# Mutating a minibinder against a Nocardioides STAS domain protein

The target is a STAS domain-containing protein from Nocardioides.

Target sequence: MHEPSPLPTLLKISLVPDAPYLFLDLGGELDLSGVGEVPMHAYADRRDITTVLVDLGELTFCDATGLRTLLSFQHAQEELGRTVSVVRASPVVWRLMRICGLTERLEFTPQLDTAV

Starting minibinder sequence: SDEIYYLIYILKTIVELFPLDEEEIKKYVKNLKEEFSYEEIKEVAEFIIEEYKREGPEDAEEVIDSLRKFIEILDELQQ

The two are predicted to dock like this:
């Protein structure tokens, strides 16, 4: 909270605890300029949080640095004993994650690319 | 097609991810071939190599090497 966002950054972050869930919403662009804004150990002192839900539906761009950041966030949260699931992704990001084989690692819910 | 720009974006992203081993490259190739032809994937990979040779940053050689390995595995899986 003490540091202003680096300029220029196009990443928007919303992080809301509502036990047993922690909701992380990312919007805009996730790349080198914004990766430092992702809080790896968010709410680590909350033992009543067991599930982190990540919404990437407003994320319009994500590069390799961004993907590494998401995987690092997942790892950090899993070290706290939490599960991490991506519940939504924009079409561009979803396609990237599928081709990179990340949908298996990040437990996408069926609702993200609602099939039939 | 408009899909070629997306393929360029995807391939650049893949080769900039964590150090790639052969098994990961095989996975990416199989996933890409569900949406793109062998010819499209190879042409784009070669385009990126030539682009990096001409104007690449200091770490361009690592990307070029990764793309060459990617093309080798792409060719192996096509055969």
């Amino acid at each position: 909270m003490h540091e202003p966002s680096p300029l220029p950054t196009l990443l928007k972050i919303s992080l809301v605890p509502d036990a047993p869930y922690l909701f992380l919403d990312l919007g805009g662009e996730l790349d080198l300029s914004g990766v430092g804004e992702v809080p790896m150990h968010a709410y680590a002192d909350r033992r009543d949080i067991t599930t982190v839900l990540v919404d990437l539906g407003e994320l319009t761009f994500c590069d390799a640095t961004g993907l590494r950041t998401l995987l690092s966030f997942q790892h950090a949260q899993e070290e706290l004993g939490r599960t991490v699931s991506v519940v939504r992704a924009s079409p561009v990001v979803w396609r990237l994650m599928r081709i990179c084989g990340l949908t298996e690692r990040l437990e996408f819910t069926p609702q993200l690319d609602t099939a039939v | 097609s408009d899909e070629i720009y997306y393929l360029i974006y995807i391939l650049k992203t893949i080769v900039e991810l964590f150090p790639l081993d052969e098994e990961e490259i095989k996975k990416y190739v199989k996933n890409l071939k569900e949406e793109f032809s062998y010819e499209e994937i190879k042409e784009v990979a070669e385009f990126i190599i030539e682009e990096y040779k001409r104007e690449g940053p200091e770490d361009a050689e690592e990307v070029i090497d990764s793309l060459r390995k990617f093309i080798e595995i792409l060719d192996e899986l096509q055969q």

However plausible they seem, all the structures and binding effects described here are computed predictions, not measurements.

## The binder's first helix and the target's V92 to L96 surface

Is the binder mutation Y6->F predicted to compromise binding relative to the starting design?

No, it is a predicted improvement. The binder's Y6, in its first helix, hydrogen-bonds to the backbone of target V92 and L96 and rests against target R95. Phenylalanine keeps the ring but lacks the hydroxyl, so it gives up those bonds and lies against V92 and R95. This largely nonpolar site may not repay the cost of stripping water from a hydroxyl. F6 is carried forward.

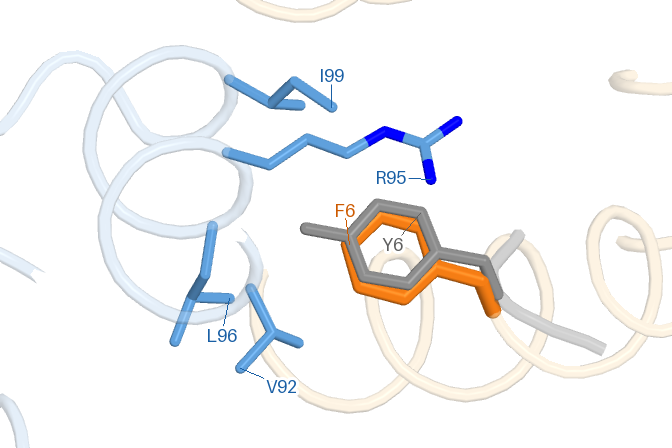
Y6->F, with the old side chain in gray, the new one in orange, and target V92, R95, L96 and I99 in blue. Each close-up shows one of several predicted models, with close polar atoms joined by dashes; some don't hold up in repeat predictions, and the text doesn't count them.

Relative to the best design so far, is the variant with Y9->K and E35->Q modelled as a tighter or a looser binder?

Much looser, in the model. Binder Y9 touches target F61 and L96 and hydrogen-bonds to the backbone of C62, while binder E35, in the second helix, forms salt bridges with target R95 and R98. The variant cannot be placed reliably on the target. A charged lysine may suit the nonpolar surroundings of position 9 poorly, but this step does not separate the mutations. Neither is kept.

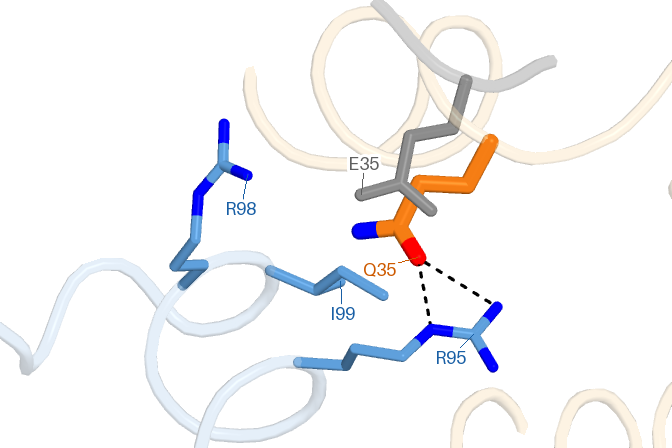
E35->Q beside target R95, R98 and I99.

## The binder's loop and the target around R68

Do F18->Y and L20->H leave predicted binding intact?

Yes, and they improve it in the prediction. Both lie in the loop after the binder's first helix. F18 only grazes target L71, L102 and R105, and Y18 only grazes target R68. Position 20 makes no lasting contact with either side chain. More polar residues may suit an exposed loop, but the contacts do not explain the gain. Both mutations are carried forward.

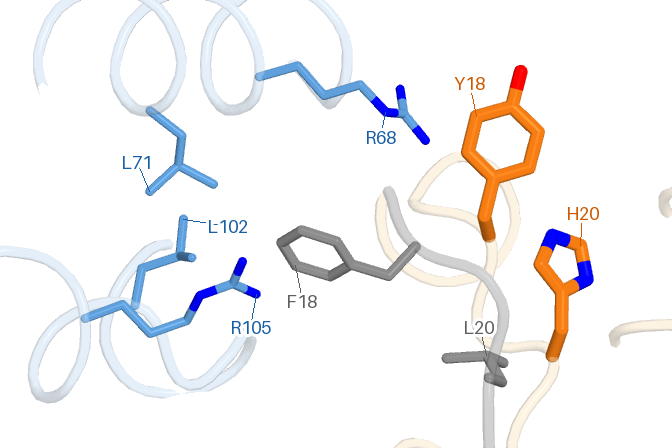
F18->Y and L20->H, with target R68, L71, L102 and R105.

For the variant with E16->N and L17->G, in which direction does computed binding move, if at all?

Computed binding moves sharply downward. Binder L17 nestles among target A64, L67, R68 and C100, and the backbones of binder residues 16 and 17 hydrogen-bond to R68. No dependable bound arrangement emerges for the variant. Glycine removes the nonpolar side chain and tends to loosen a helix, either of which could account for the loss, though N16 may contribute. The pair is dropped.

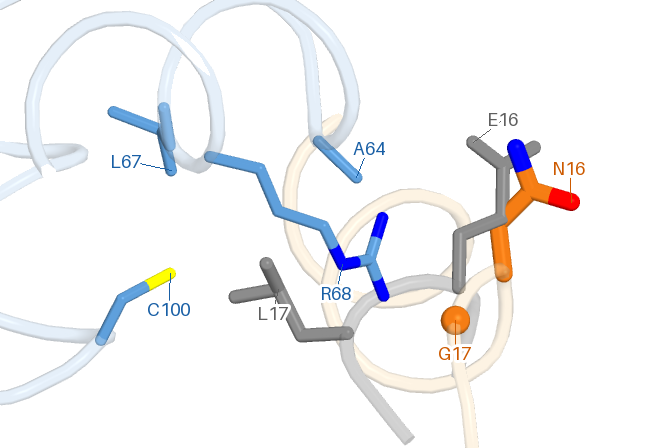
L17->G and E16->N, laid onto the earlier design's pose, with target A64, L67, R68 and C100.

Would one expect the variant with L17->M and Y28->F to bind less well than the best design so far?

Yes, weaker binding is expected. Binder M17 still meets target A64, L67 and R68 but lacks leucine's contact with C100. In the binder's second helix, F28 touches C100 as tyrosine does, and elsewhere binder E16 gains contact with A64. Branched leucine may fill this site better than flexible methionine, although the loss of the hydroxyl at position 28 could also matter. L17 and Y28 stay.

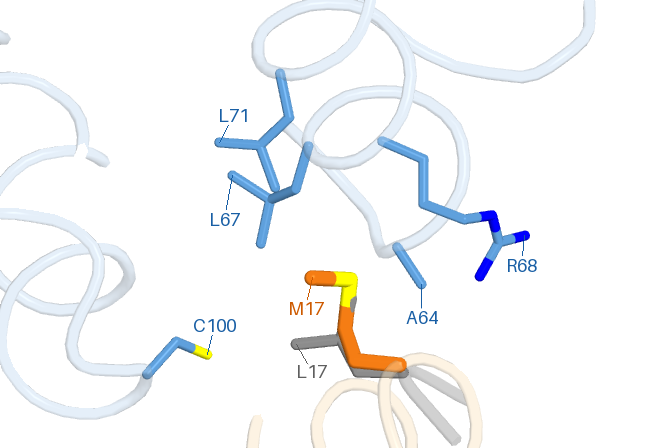
L17->M among target A64, L67, R68, L71 and C100.

## The binder's helices across target R95, I99 and F61

Is the variant with E3->S and L32->Y expected to keep, gain or lose binding?

It is expected to lose a great deal. Binder E3, near the start of the first helix, forms a salt bridge with target R95, and binder L32, in the second helix, leans on target I99. The variant has no trustworthy placement from which to read new contacts. Serine cannot supply the charge, and tyrosine may be too bulky for leucine's place, so either could be responsible. Both are discarded.

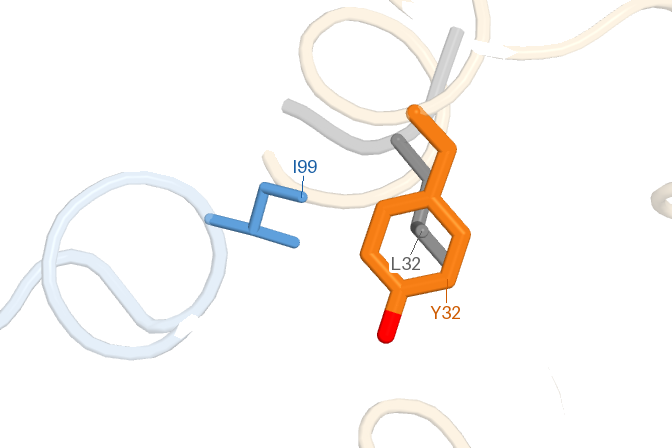
L32->Y next to target I99.

Are E3->Q and I14->R predicted to compromise binding relative to the best design so far?

Yes, the predicted loss is severe. Glutamine is about the size of binder E3 but lacks the charge that pairs with target R95. Binder I14 only brushes target I99 and C100, yet arginine there would bring a long, charged side chain toward nonpolar surface and might disturb the binder's own packing. These remain inferences, since the variant's position on the target is uncertain. Neither mutation is retained.

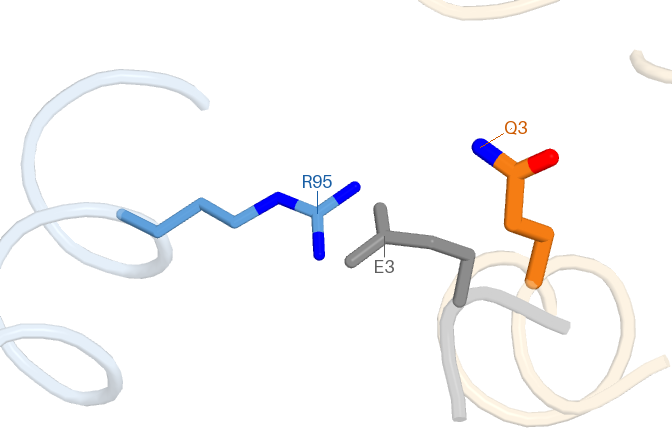
E3->Q next to target R95.

Does Y9->E, on its own, leave modelled binding intact?

No, it greatly impairs modelled binding. Binder E9 holds no stable contact with the target, so tyrosine's packing against target F61 and L96 and its hydrogen bond to the C62 backbone disappear. Elsewhere, binder L17 loses target C100, while binder E35 gains packing against target R95. Here the loss belongs to a single mutation, and it suggests that a carboxylate is poorly accommodated beside these nonpolar side chains. The mutation is rejected.

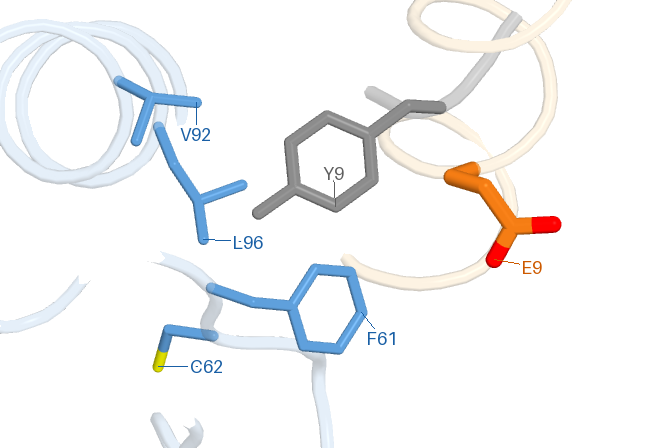
Y9->E with target F61, C62, V92 and L96.

For the variant with E3->D and L32->F, what is the direction of any predicted change in binding?

Predicted binding falls steeply. Binder D3 still forms a salt bridge with target R95, and binder F32 still meets target I99. The differences appear nearby: binder F6 loses I99, binder N31 loses its hydrogen bond to the backbone of target R98, and binder I14 gains contact with target C100. The shorter acid or the larger ring may shift how the helices sit, so preserving a residue's own contact can be insufficient. E3 and L32 remain.

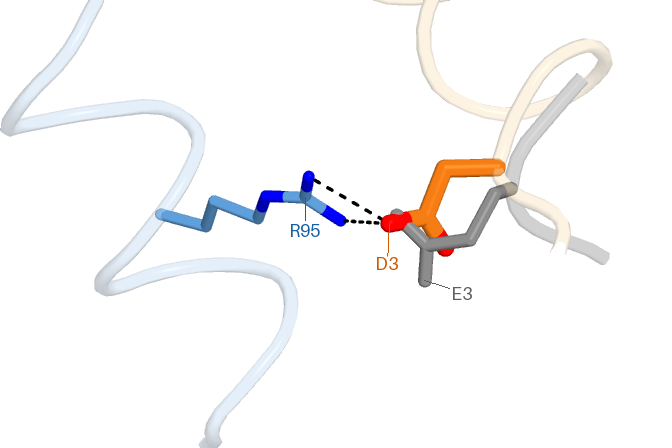
E3->D beside target R95.

Would one anticipate weaker binding from the variant with Y9->N and Y28->A than from the best design so far?

No, better binding is predicted. Binder N9 gives up target L96 but keeps tyrosine's contact with F61 and its hydrogen bond to the C62 backbone. A small, neutral amide thus appears able to do what glutamate does not. Binder A28 loses tyrosine's packing against target C100 and scarcely reaches I99. Meanwhile, binder Y18 gains a hydrogen bond to the C100 backbone, and binder F6 gains contact with L96. Removing the large rings may let these neighbours settle closer, though neither mutation can take sole credit. Both are carried forward.

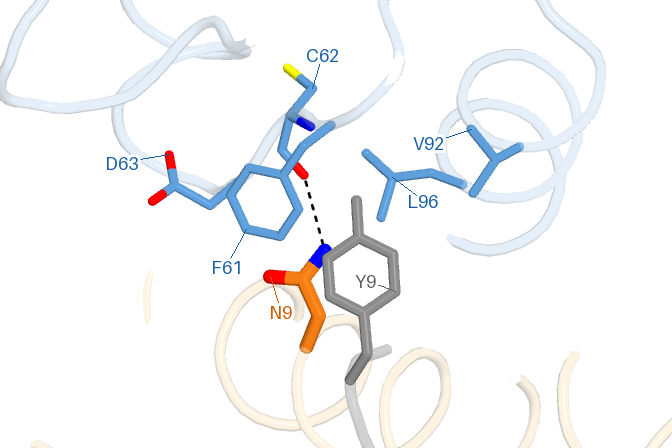
Y9->N with target F61, C62, D63, V92 and L96.

## The target's nonpolar patch and its arginine rim

Is the variant with E16->L and F36->I likely to keep, gain or lose binding?

It is predicted to keep about the same binding. Like E16, binder L16 rests on target A64 and hydrogen-bonds through its own backbone to target R68, and neither interaction requires an acidic side chain. Binder loop position 36 only skims target R95, whether as phenylalanine or isoleucine. With no clear gain, the best design so far retains E16 and F36.

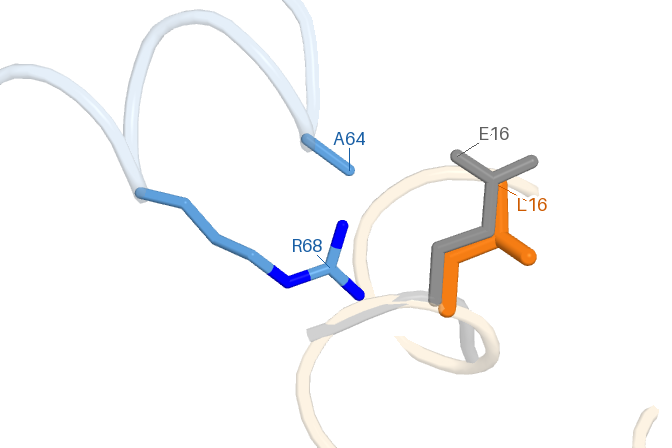
E16->L beside target A64 and R68.

Do F6->Y and E35->K give a tighter or a looser predicted binder than the best design so far?

The prediction is far looser. Binder Y6 regains hydrogen bonds to the backbone of target V92 and L96, but loses phenylalanine's packing against L96 and I99. Binder K35 replaces salt bridges to target R95 and R98 with a positive charge close to R95. Binder E3 also loses its bridge to R95, although binder T13 gains contact with target C100. Charge repulsion is a plausible cause, and the first step suggests that the hydroxyl adds to the cost. Neither mutation is kept.

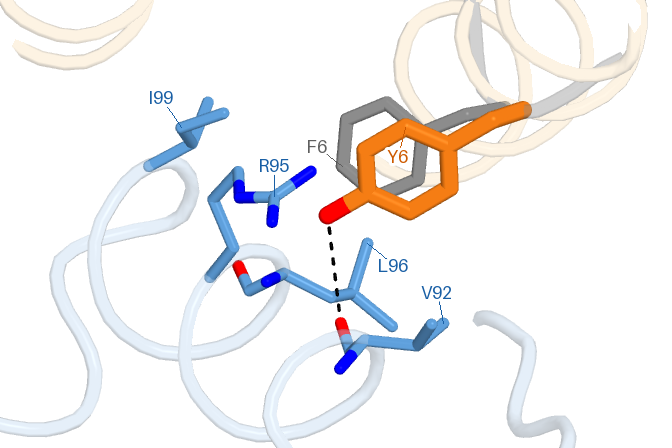
F6->Y among target V92, R95, L96 and I99.

Is binding expected to remain intact with I10->W and Y18->N?

No, it is expected to suffer badly. Binder I10 sits against target L96 and I99. W10 keeps those contacts and reaches target R95, while binder F6 loses R95, L96 and I99, and binder I14 picks up I99. The large indole seems to crowd F6 out of its place. In the loop, N18 lacks tyrosine's hydrogen bond to the target's C100 backbone and only just reaches R105, which may also contribute. The pair is set aside.

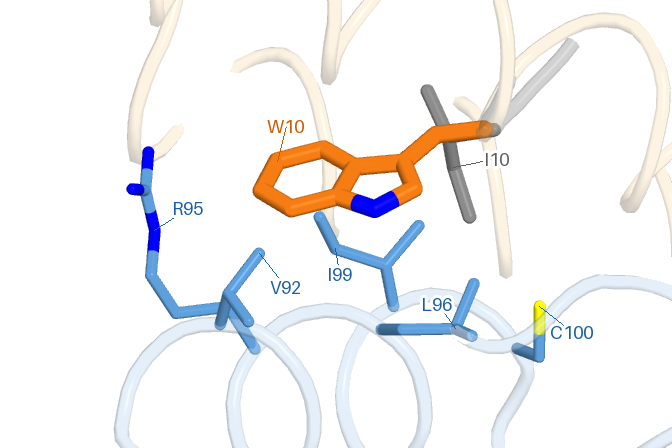
I10->W with target V92, R95, L96, I99 and C100.

Which way, if either, do E3->G and L17->A move computed binding?

Computed binding drops a long way. Binder G3 has no side chain to bridge to target R95 and makes no persistent contact. Binder A17 loses leucine's packing against target L67 and C100, leaving a faint touch on R68. The first helix thus gives up a hold near each end, and either loss could explain the result. E3 and L17 stay.

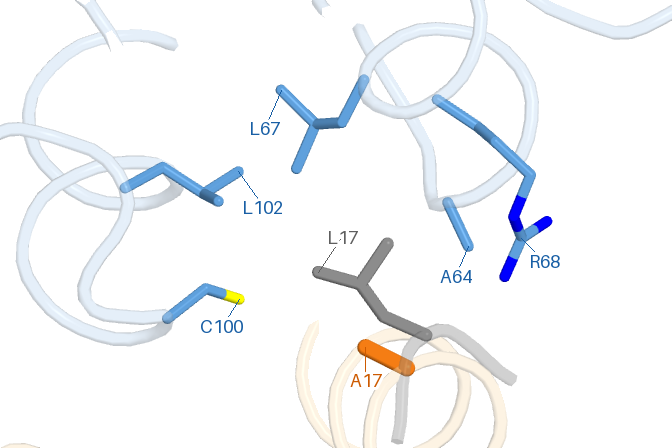
L17->A among target A64, L67, R68, C100 and L102.

Would one expect I10->T with D21->N to bind less well than the best design so far?

No, one would expect better binding. Binder T10 lies against target L96 and I99 just as isoleucine does, and binder loop position 21 has no sustained contact before or after. Threonine keeps a branched shape in a smaller volume, which may suit the space beside binder F6, while N21 removes a negative charge. The contacts do not reveal which change helps. Both mutations are carried forward.

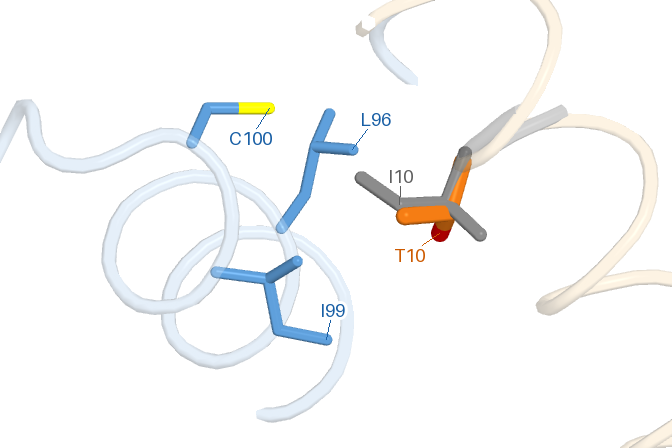
I10->T beside target L96, I99 and C100.

Should the variant with L32->V and E35->Q be expected to keep, gain or lose binding?

It is expected to keep roughly the same binding. Binder V32 has only a glancing contact with target I99, where leucine packs against it. Binder Q35 trades the salt bridges to target R95 and R98 for a hydrogen bond to R95. This tolerance suggests that K9 is the likelier cause of the earlier loss with Y9->K and E35->Q, although the surrounding design differs. L32 and E35 are retained.

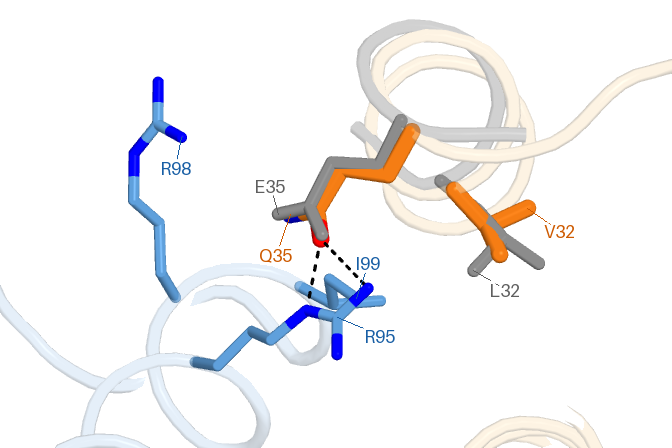
E35->Q and L32->V, with target R95, R98 and I99.

## The whole interface

The best design overall carries Y6->F, Y9->N, I10->T, F18->Y, L20->H, D21->N and Y28->A. It is predicted to bind far better than the starting design, and its interface is modelled with confidence.

Final sequence: SDEIYFLINTLKTIVELYPHNEEEIKKAVKNLKEEFSYEEIKEVAEFIIEEYKREGPEDAEEVIDSLRKFIEILDELQQ

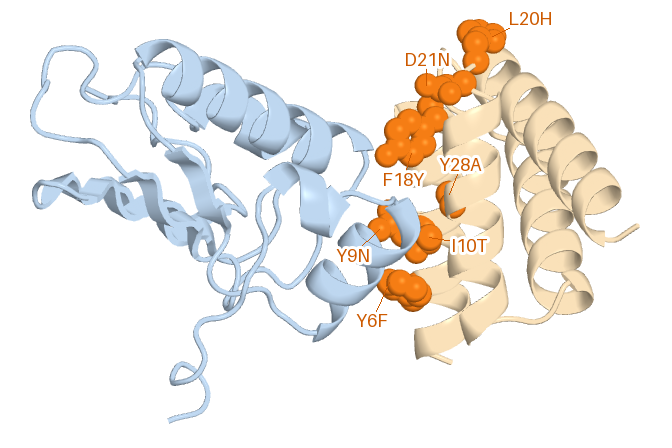
The final complex, with the target in pale blue, the binder in pale orange, and side chains that differ from the start as orange spheres.

The predictions favor a binder that covers the target's nonpolar patch without crowding it. That means phenylalanine over tyrosine at binder position 6, against target V92, R95, L96 and I99, and a compact residue such as threonine at position 10. Leucine at position 17 covers target L67 and C100, and a modest aliphatic side chain at position 32 faces I99. Neutral hydrogen-bonding side chains, binder N9 and Y18, reach the target backbone at C62 and C100.

At the rim, the favored design sets binder E3, E34 and E35 against target R95 and R98. Every variant lacking E3 fares much worse, though each carries a second mutation, whereas position 35 appears to accept glutamine. Binder T13 and N31 add packing and hydrogen bonds to the target backbone but, like E34, are never varied.

The predictions argue against a charge at binder position 9, a positive charge at 14 or 35, large rings at 10 or 32, and a trimmed side chain at 17. Of these cautions, only the one against glutamate at position 9 rests on an isolated mutation; the rest are inferred from pairs.